Q: What surface of the target does this binder cover?

A: The target is a bacterial DUF1573 domain-containing protein. The binder, a 63-residue minibinder, lays its second and third helices across a face of strands and neighbouring loops, where hydrophobic side chains are bordered by polar and charged ones.

Q: These are the sequences I have.

Target: MKIKHCRELIITLISLTFFISCDYGTKKIAKSEISDKEYDFGEISISDSIVHSFFIKNSSTTPLKIYEVASSCGCTTTNFTKTNIGLNEHASIQVVFKPDRKGYIEKSIIVETNTDPPFNVFYLKGIVK

Starting binder: DLEFLRKMYNEFVEIAREKGAEELRREVLKRFMKYNLSKGLSKEETQEVLDMMNEIWDYYQSQ

This is the structural model for those sequences.
């Protein structure tokens, strides 16, 4: 019998009272707050580099995890918090950008988390002289 | 490129339908990175792909 559409425990056991009725809430979705999705580094020379960190705050009691970070080019490297973070804690995504061309730059950093929505994007922008 | 976006949409829907929203979530970055390395995506194309994936994920995780 498919009993409920509410969140429930995953149970492989059959029909004991331990079956708690609403047990299918096994997928853990955290809630995040992101205050700054863009960083404008202004103007730099081609010989400079940029180091900037973006932050994700866990606004829920469910542990928040960054699964993966991807950037739009190899001229950008990332390092991010690998551990679960708790309520009101921050995960960081450090971005290192070393210009490979002059002109206007806009790079995307895509972050996958156990949140809804699961994919968020950060932007690094500026001008390279 | 609209043709590429349609192809990605169909691939994402097929993954979500056959394997579920959690598998879609795990596959999206791999496919996105593969495309970016080969063709490069604009900011607009990147946002469209992410919006599309998030919408597909939301639909199938609620099923």
């Amino acid at each position: 019998m498919k009993i409920k559409h509410c969140r429930e425990l995953i149970i492989t056991l059959i029909s004991l009272t331990f079956f708690i009725s609403c047990d299918y809430g096994t997928k853990k979705i955290a809630k995040s707050e992101i205050s700054d999705k863009e960083y404008d580094f202004g103007e730099i020379s081609i010989s400079d580099s940029i180091v900037h960190s973006f932050f994700i705050k866990n606004s829920s009691t469910t542990p928040l995890k960054i699964y993966e970070v991807a950037s739009s080019c190899g001229c950008t490297t990332t390092n991010f918090t690998k551990t679960n973070i708790g309520l009101n804690e921050h995960a960081s995504i450090q971005v290192v950008f070393k210009p490979d061309r002059k002109g206007y730059i806009e790079k995307s950093i895509i972050v996958e988390t156990n949140t809804d929505p699961p994919f968020n994007v950060f932007y690094l922008k500026g001008i390279v002289k | 490129d609209l043709e590429f976006l349609r192809k990605m949409y169909n691939e994402f829907v097929e993954i979500a339908r056959e394997k579920g929203a959690e598998e879609l979530r795990r596959e999206v970055l791999k496919r996105f990175m593969k495309y970016n390395l080969s063709k490069g995506l604009s900011k607009e194309e990147t946002q469209e792909v992410l919006d599309m994936m998030n919408e597909i994920w939301d639909y199938y995780q609620s099923q």

How are variants judged?

A: Structures and binding outcomes alike are computed rather than measured, with a model scoring each interface. Each variant is made from the current lead, the best design so far, and compared with it.

Q: What does E22D/F32L do in the binder's second helix?

A: It underperforms the starting design in silico. Binder F32 originally rests against target I110, while binder E22 only grazes target K27. The variant cannot be placed reliably on the target. Leucine may cover I110 less well than the aromatic ring, but neither mutation is tested alone.

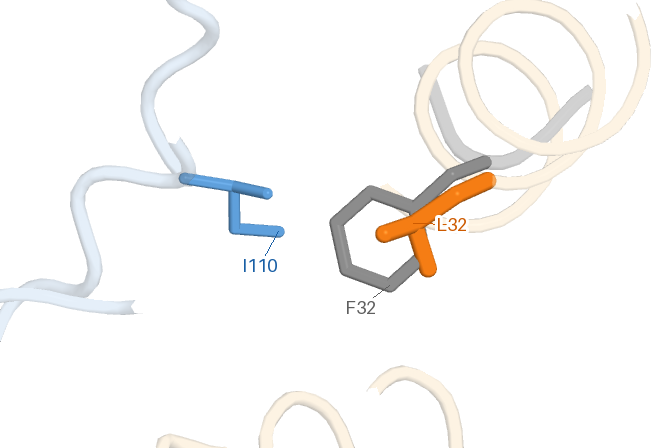
F32L beside target I110, with the variant overlaid on the earlier pose, the old side chain gray, the new one orange and the target residue blue. The close-ups each come from a single predicted structure, whose polar contacts are dashed; the text follows the consensus of the predictions, so the two can differ.

Q: What about V28L/Q47I?

A: This pair is inferior by the score. In the starting binder, V28 in helix 2 contacts target F119, and Q47 in helix 3 hydrogen-bonds to target Y123. The model finds no convincing arrangement for the variant. Isoleucine's side chain cannot make that bond, and leucine may crowd F119, so either could be responsible.

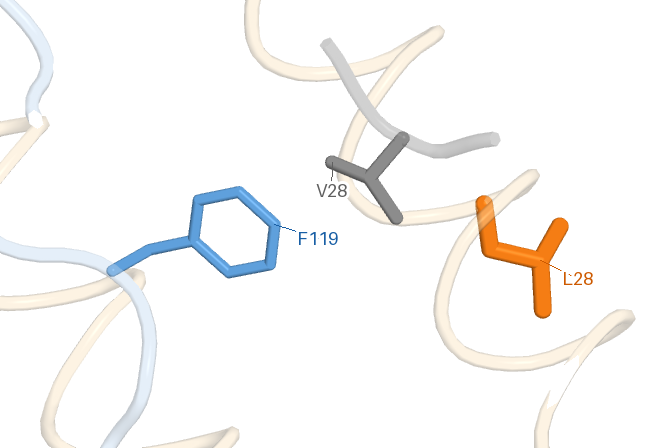
V28L near target F119, with the variant superimposed on the earlier pose.

Q: And V28S by itself?

A: It scores about level with the starting design, which stays the current lead. Valine's contact with target F119 goes, and the small, polar serine finds no lasting partner. That contact therefore seems dispensable here.

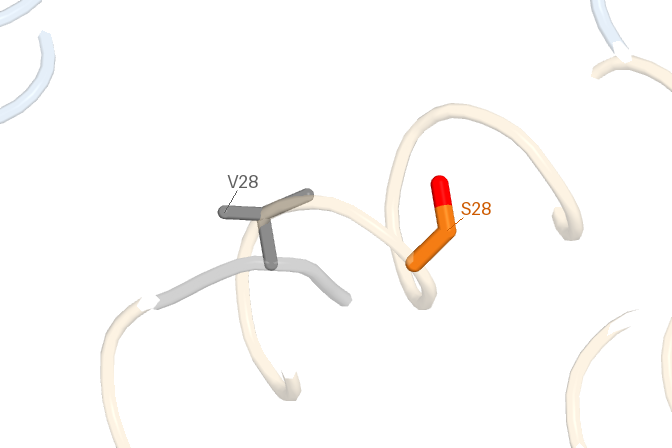
V28S, with the old binder overlaid on the new pose and no target residue near enough to draw.

Q: What happens with R25G, in helix 2?

A: The score hardly moves. Binder R25 lies against target Y67, E112, P118 and F119 and forms a salt bridge with E112, whereas glycine only brushes E112 and F119. The binder shifts, however: its L5 and E48 meet target I3, and its Y9 meets target I10. These contacts near the target's N-terminus may offset the loss.

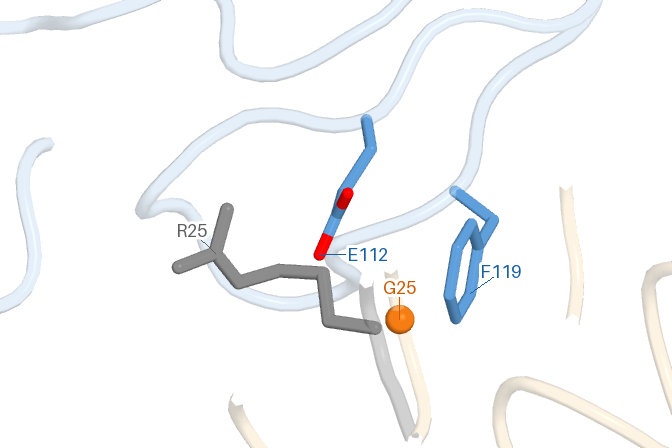
R25G with target E112 and F119, the old binder superimposed on the new pose.

Q: How does N36I fare, further along that helix?

A: It ties with the current lead in silico. Binder N36 skims target S72, and isoleucine makes no stable contact. As the pose shifts, binder R26, K30 and M33 gain contacts with target Y67, E68 and I110, respectively, while binder R25, V28 and L29 lose their packing against target E112, F119 and E68. The gains and losses plausibly cancel.

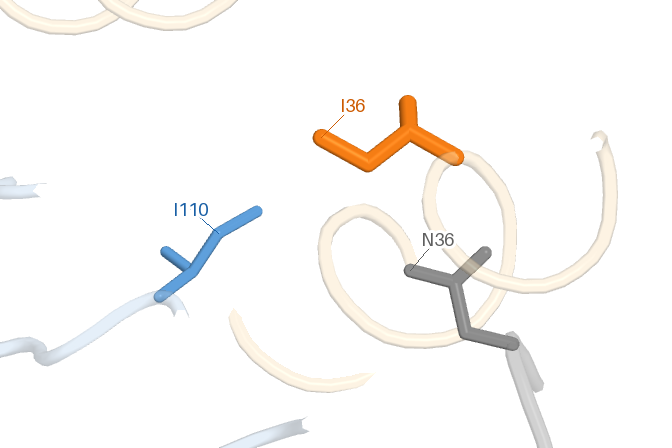
N36I near target I110, with the old binder overlaid on the new pose.

Q: What does K43W do in helix 3?

A: The variant underperforms in silico. Binder K43 lies along target E106 and Y123, pairing its charge with E106. With tryptophan there is no dependable pose, possibly because a bulky, rigid ring fits poorly where a flexible chain sat.

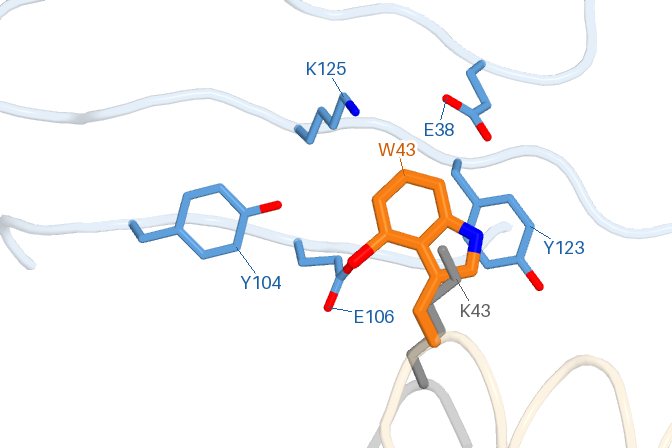
K43W among target E38, Y104, E106, Y123 and K125.

Q: And M33Q, back in helix 2?

A: By the score, it makes no real difference. Methionine's packing against target A70 gives way to a faint glutamine contact with target S71, and binder E22 gains a salt bridge to target K27. That may compensate for a small hydrophobic loss, but the mutation is not kept.

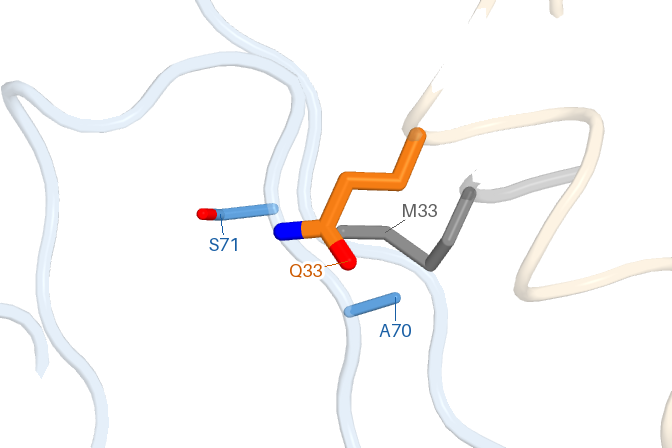
M33Q beside target A70 and S71.

Q: What comes of L50Y, in helix 3?

A: It is inferior to the current lead by the score. Binder L50 nestles among target I110, F119 and V121, a hydrophobic patch on the strands. The tyrosine variant cannot be positioned with confidence, suggesting that its ring and polar hydroxyl are too much for this space.

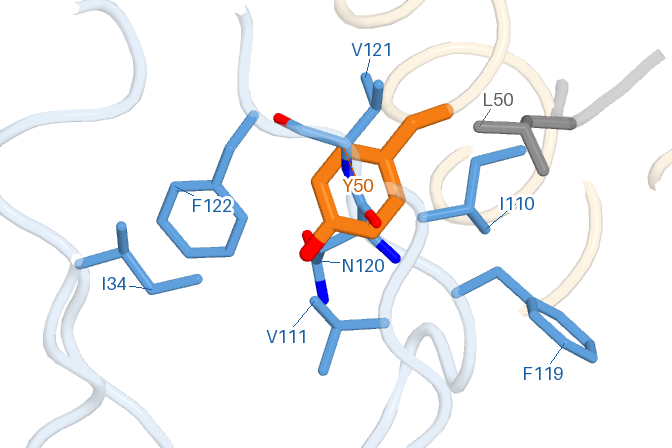
L50Y overlaid on the earlier pose, with target residues including I110, F119 and V121.

Q: How about R25E/L29I, both in helix 2?

A: The pair performs comparably in silico, though in a different pose. Binder position 25 reverses its charge, loses the bridge to target E112 and only grazes target T17, S21 and Y24. At binder position 29, leucine contacts target E68, I110 and F119, while isoleucine keeps just F119. Given the rearrangement, the tie does not show that these residues are interchangeable.

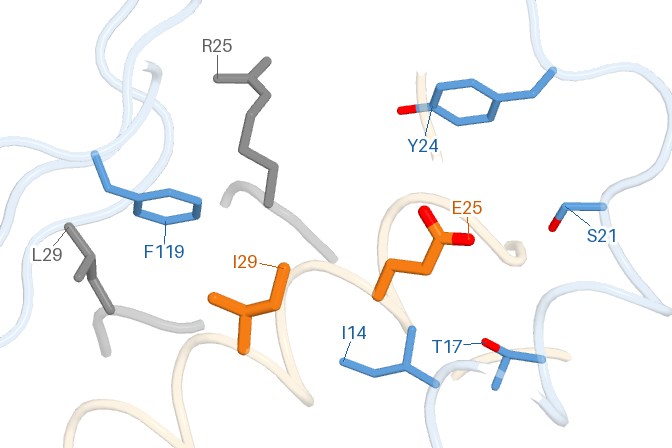
R25E/L29I with target I14, T17, S21, Y24 and F119, the old binder overlaid on the new pose.

Q: What does K43L give?

A: It roughly matches the starting design by the score, so the current lead is unchanged. Leucine still lies against target E106 and Y123 without the salt bridge, and binder L29 loses contact with target F119. The charge appears optional, which points to size or shape as tryptophan's problem.

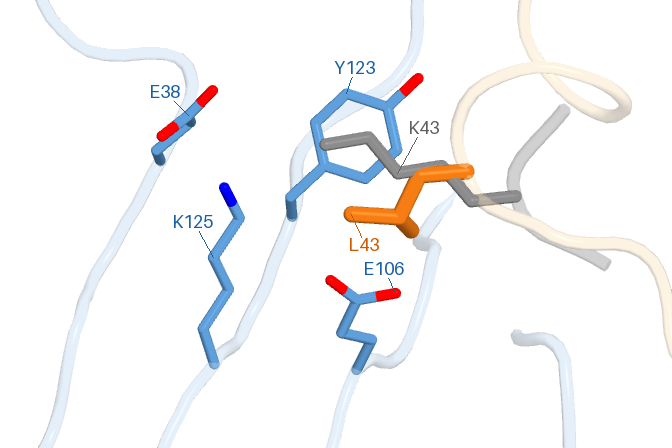
K43L among target E38, E106, Y123 and K125.

Q: And Q47E/D58T, both in helix 3?

A: This variant outperforms the starting design in silico and becomes the current lead. Binder E47 keeps the hydrogen bond to target Y123 and adds packing against it. Binder D58 sits near another negative charge, target loop residue D116, whereas threonine hydrogen-bonds to it. Both the closer fit and the relief of repulsion could help, and their contributions cannot be separated.

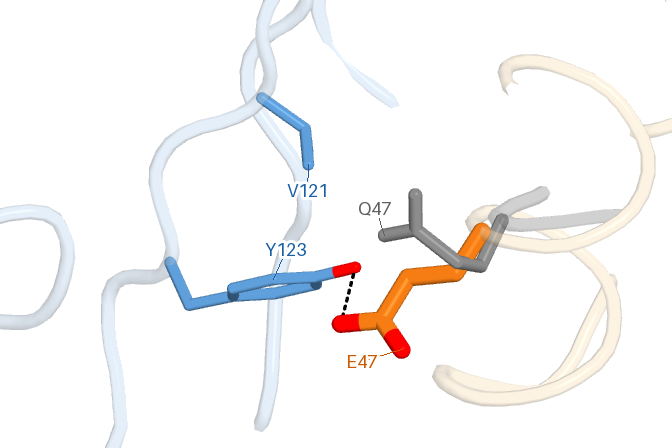
Q47E beside target V121 and Y123.

Q: What does W57L do, late in helix 3?

A: It comes out even with the current lead in silico and is not retained. Tryptophan covers target D116 and P118, while leucine contacts target P118 and F119. The pose shifts, costing binder R25 its contact with F119 and binder T58 its bond to D116. A smaller hydrophobic residue seems tolerable beside this loop.

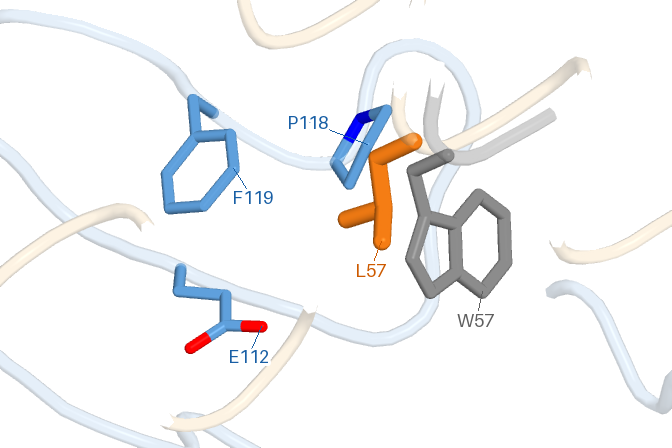
W57L with target E112, P118 and F119, the old binder superimposed on the new pose.

Q: How does L50I compare?

A: It is superior by the score and joins Q47E/D58T in the current lead. Before this mutation, binder L50 reaches target I110 and V121 but no longer F119; isoleucine reaches all three. Its different branching probably suits the patch without adding tyrosine's bulk.

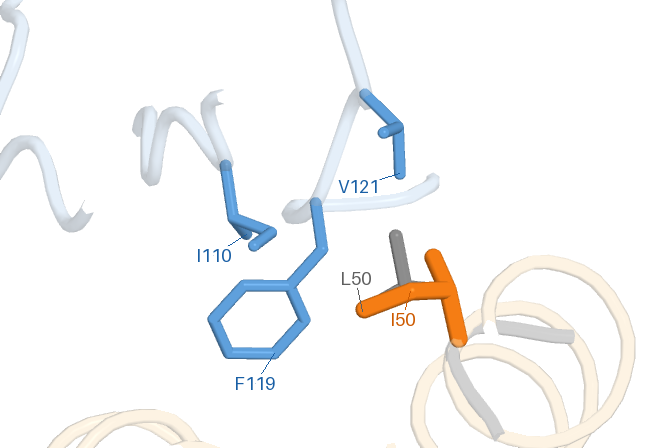
L50I against target I110, F119 and V121.

Q: What about R26Y, in helix 2?

A: In silico, it underperforms the current lead. Binder R26 only brushes target E112, and tyrosine finds no steady partner. The binder shifts, bringing its L37 against target C73 and taking its R25 off target P118. Losing a positive charge near E112 may matter, though so faint a contact explains little.

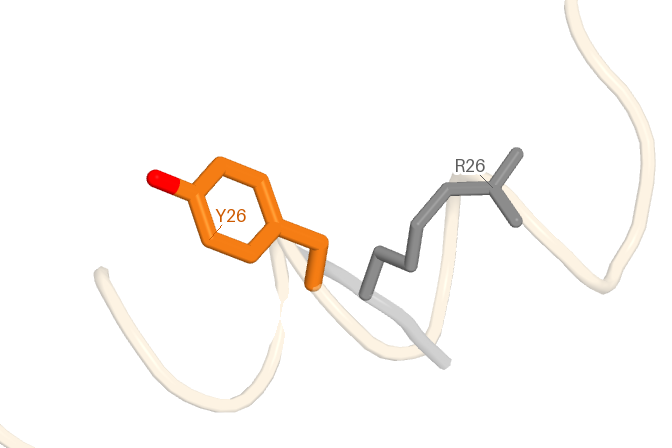
R26Y, with the old binder overlaid on the new pose and no target residue within drawing distance.

Q: And R25M/E47D?

A: The score ranks it as inferior. The binder adopts a different pose, with its M25 against target I14, giving up arginine's packing and the bridge to target E112. Binder D47 hydrogen-bonds to target Y123, which E47 only skims in the current lead. Since other replacements of R25 score about even, its loss cannot simply be assigned the blame.

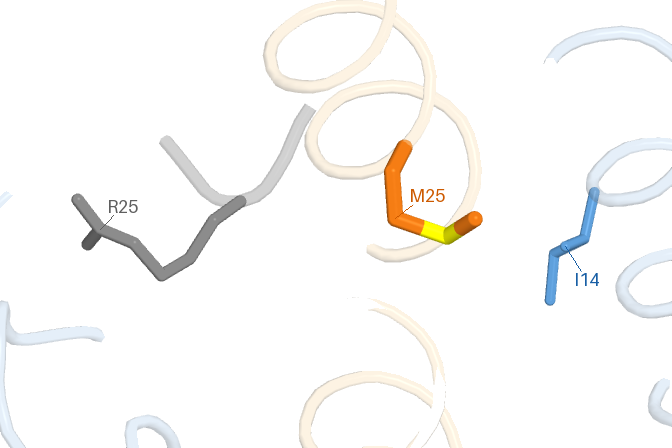
R25M beside target I14, with the old binder superimposed on the new pose.

Q: What does V28S do on the current lead?

A: It outperforms that design by a wide margin in silico and is kept. Valine rests on target F119, whereas serine hardly reaches it. Binder R25 also loses contact with F119, and binder F32 with target I110. These losses do not explain the gain. The same mutation is neutral in the starting design, so its effect appears to depend on the mutations now around it.

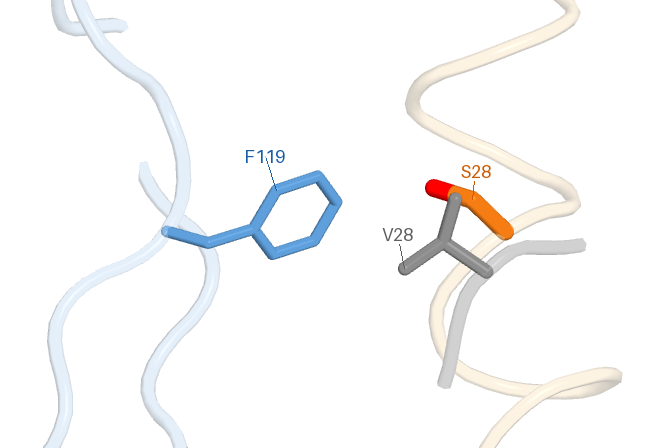
V28S beside target F119.

Q: Which design is best overall?

A: The one carrying V28S/Q47E/L50I/D58T. It is far superior to the start by the score, and its interface is predicted with confidence.

Final binder: DLEFLRKMYNEFVEIAREKGAEELRRESLKRFMKYNLSKGLSKEETEEVIDMMNEIWTYYQSQ

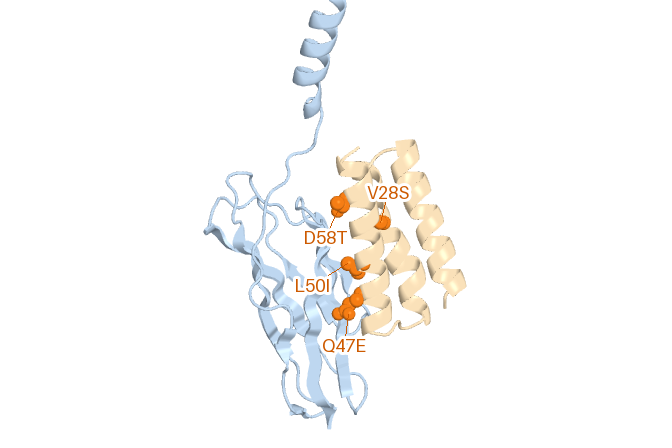
The whole final complex, with the target pale blue, the binder pale orange and side chains that differ from the start as orange spheres.

Q: What does this target want from a binder?

A: The predictions favor moderately sized hydrophobic side chains over target I110, F119 and V121. Binder I50 spans all three, supported by binder L29 and M53, while binder M33 covers target A70. Binder N54 hydrogen-bonds to the backbone of target F119, and binder W57 lies on the loop at target D116 and P118, where leucine also serves.

Around that centre, they favor polar partners. Binder E47 bonds to target Y123, and binder Q61 to target K27. Neutral T58, favored together with E47, removes a like charge near target D116, although its hydrogen bond does not persist in the final model. Binder R25 pairs with target E112, and binder K43 with target E38 and E106, though neither charge is essential to the starting design's score. Serine is preferred at binder position 28, but only with the other retained mutations present.

The predictions argue against large aromatics at binder positions 26, 43 and 50. They also disfavor E22D/F32L, V28L/Q47I and R25M/E47D, each judged only as a pair.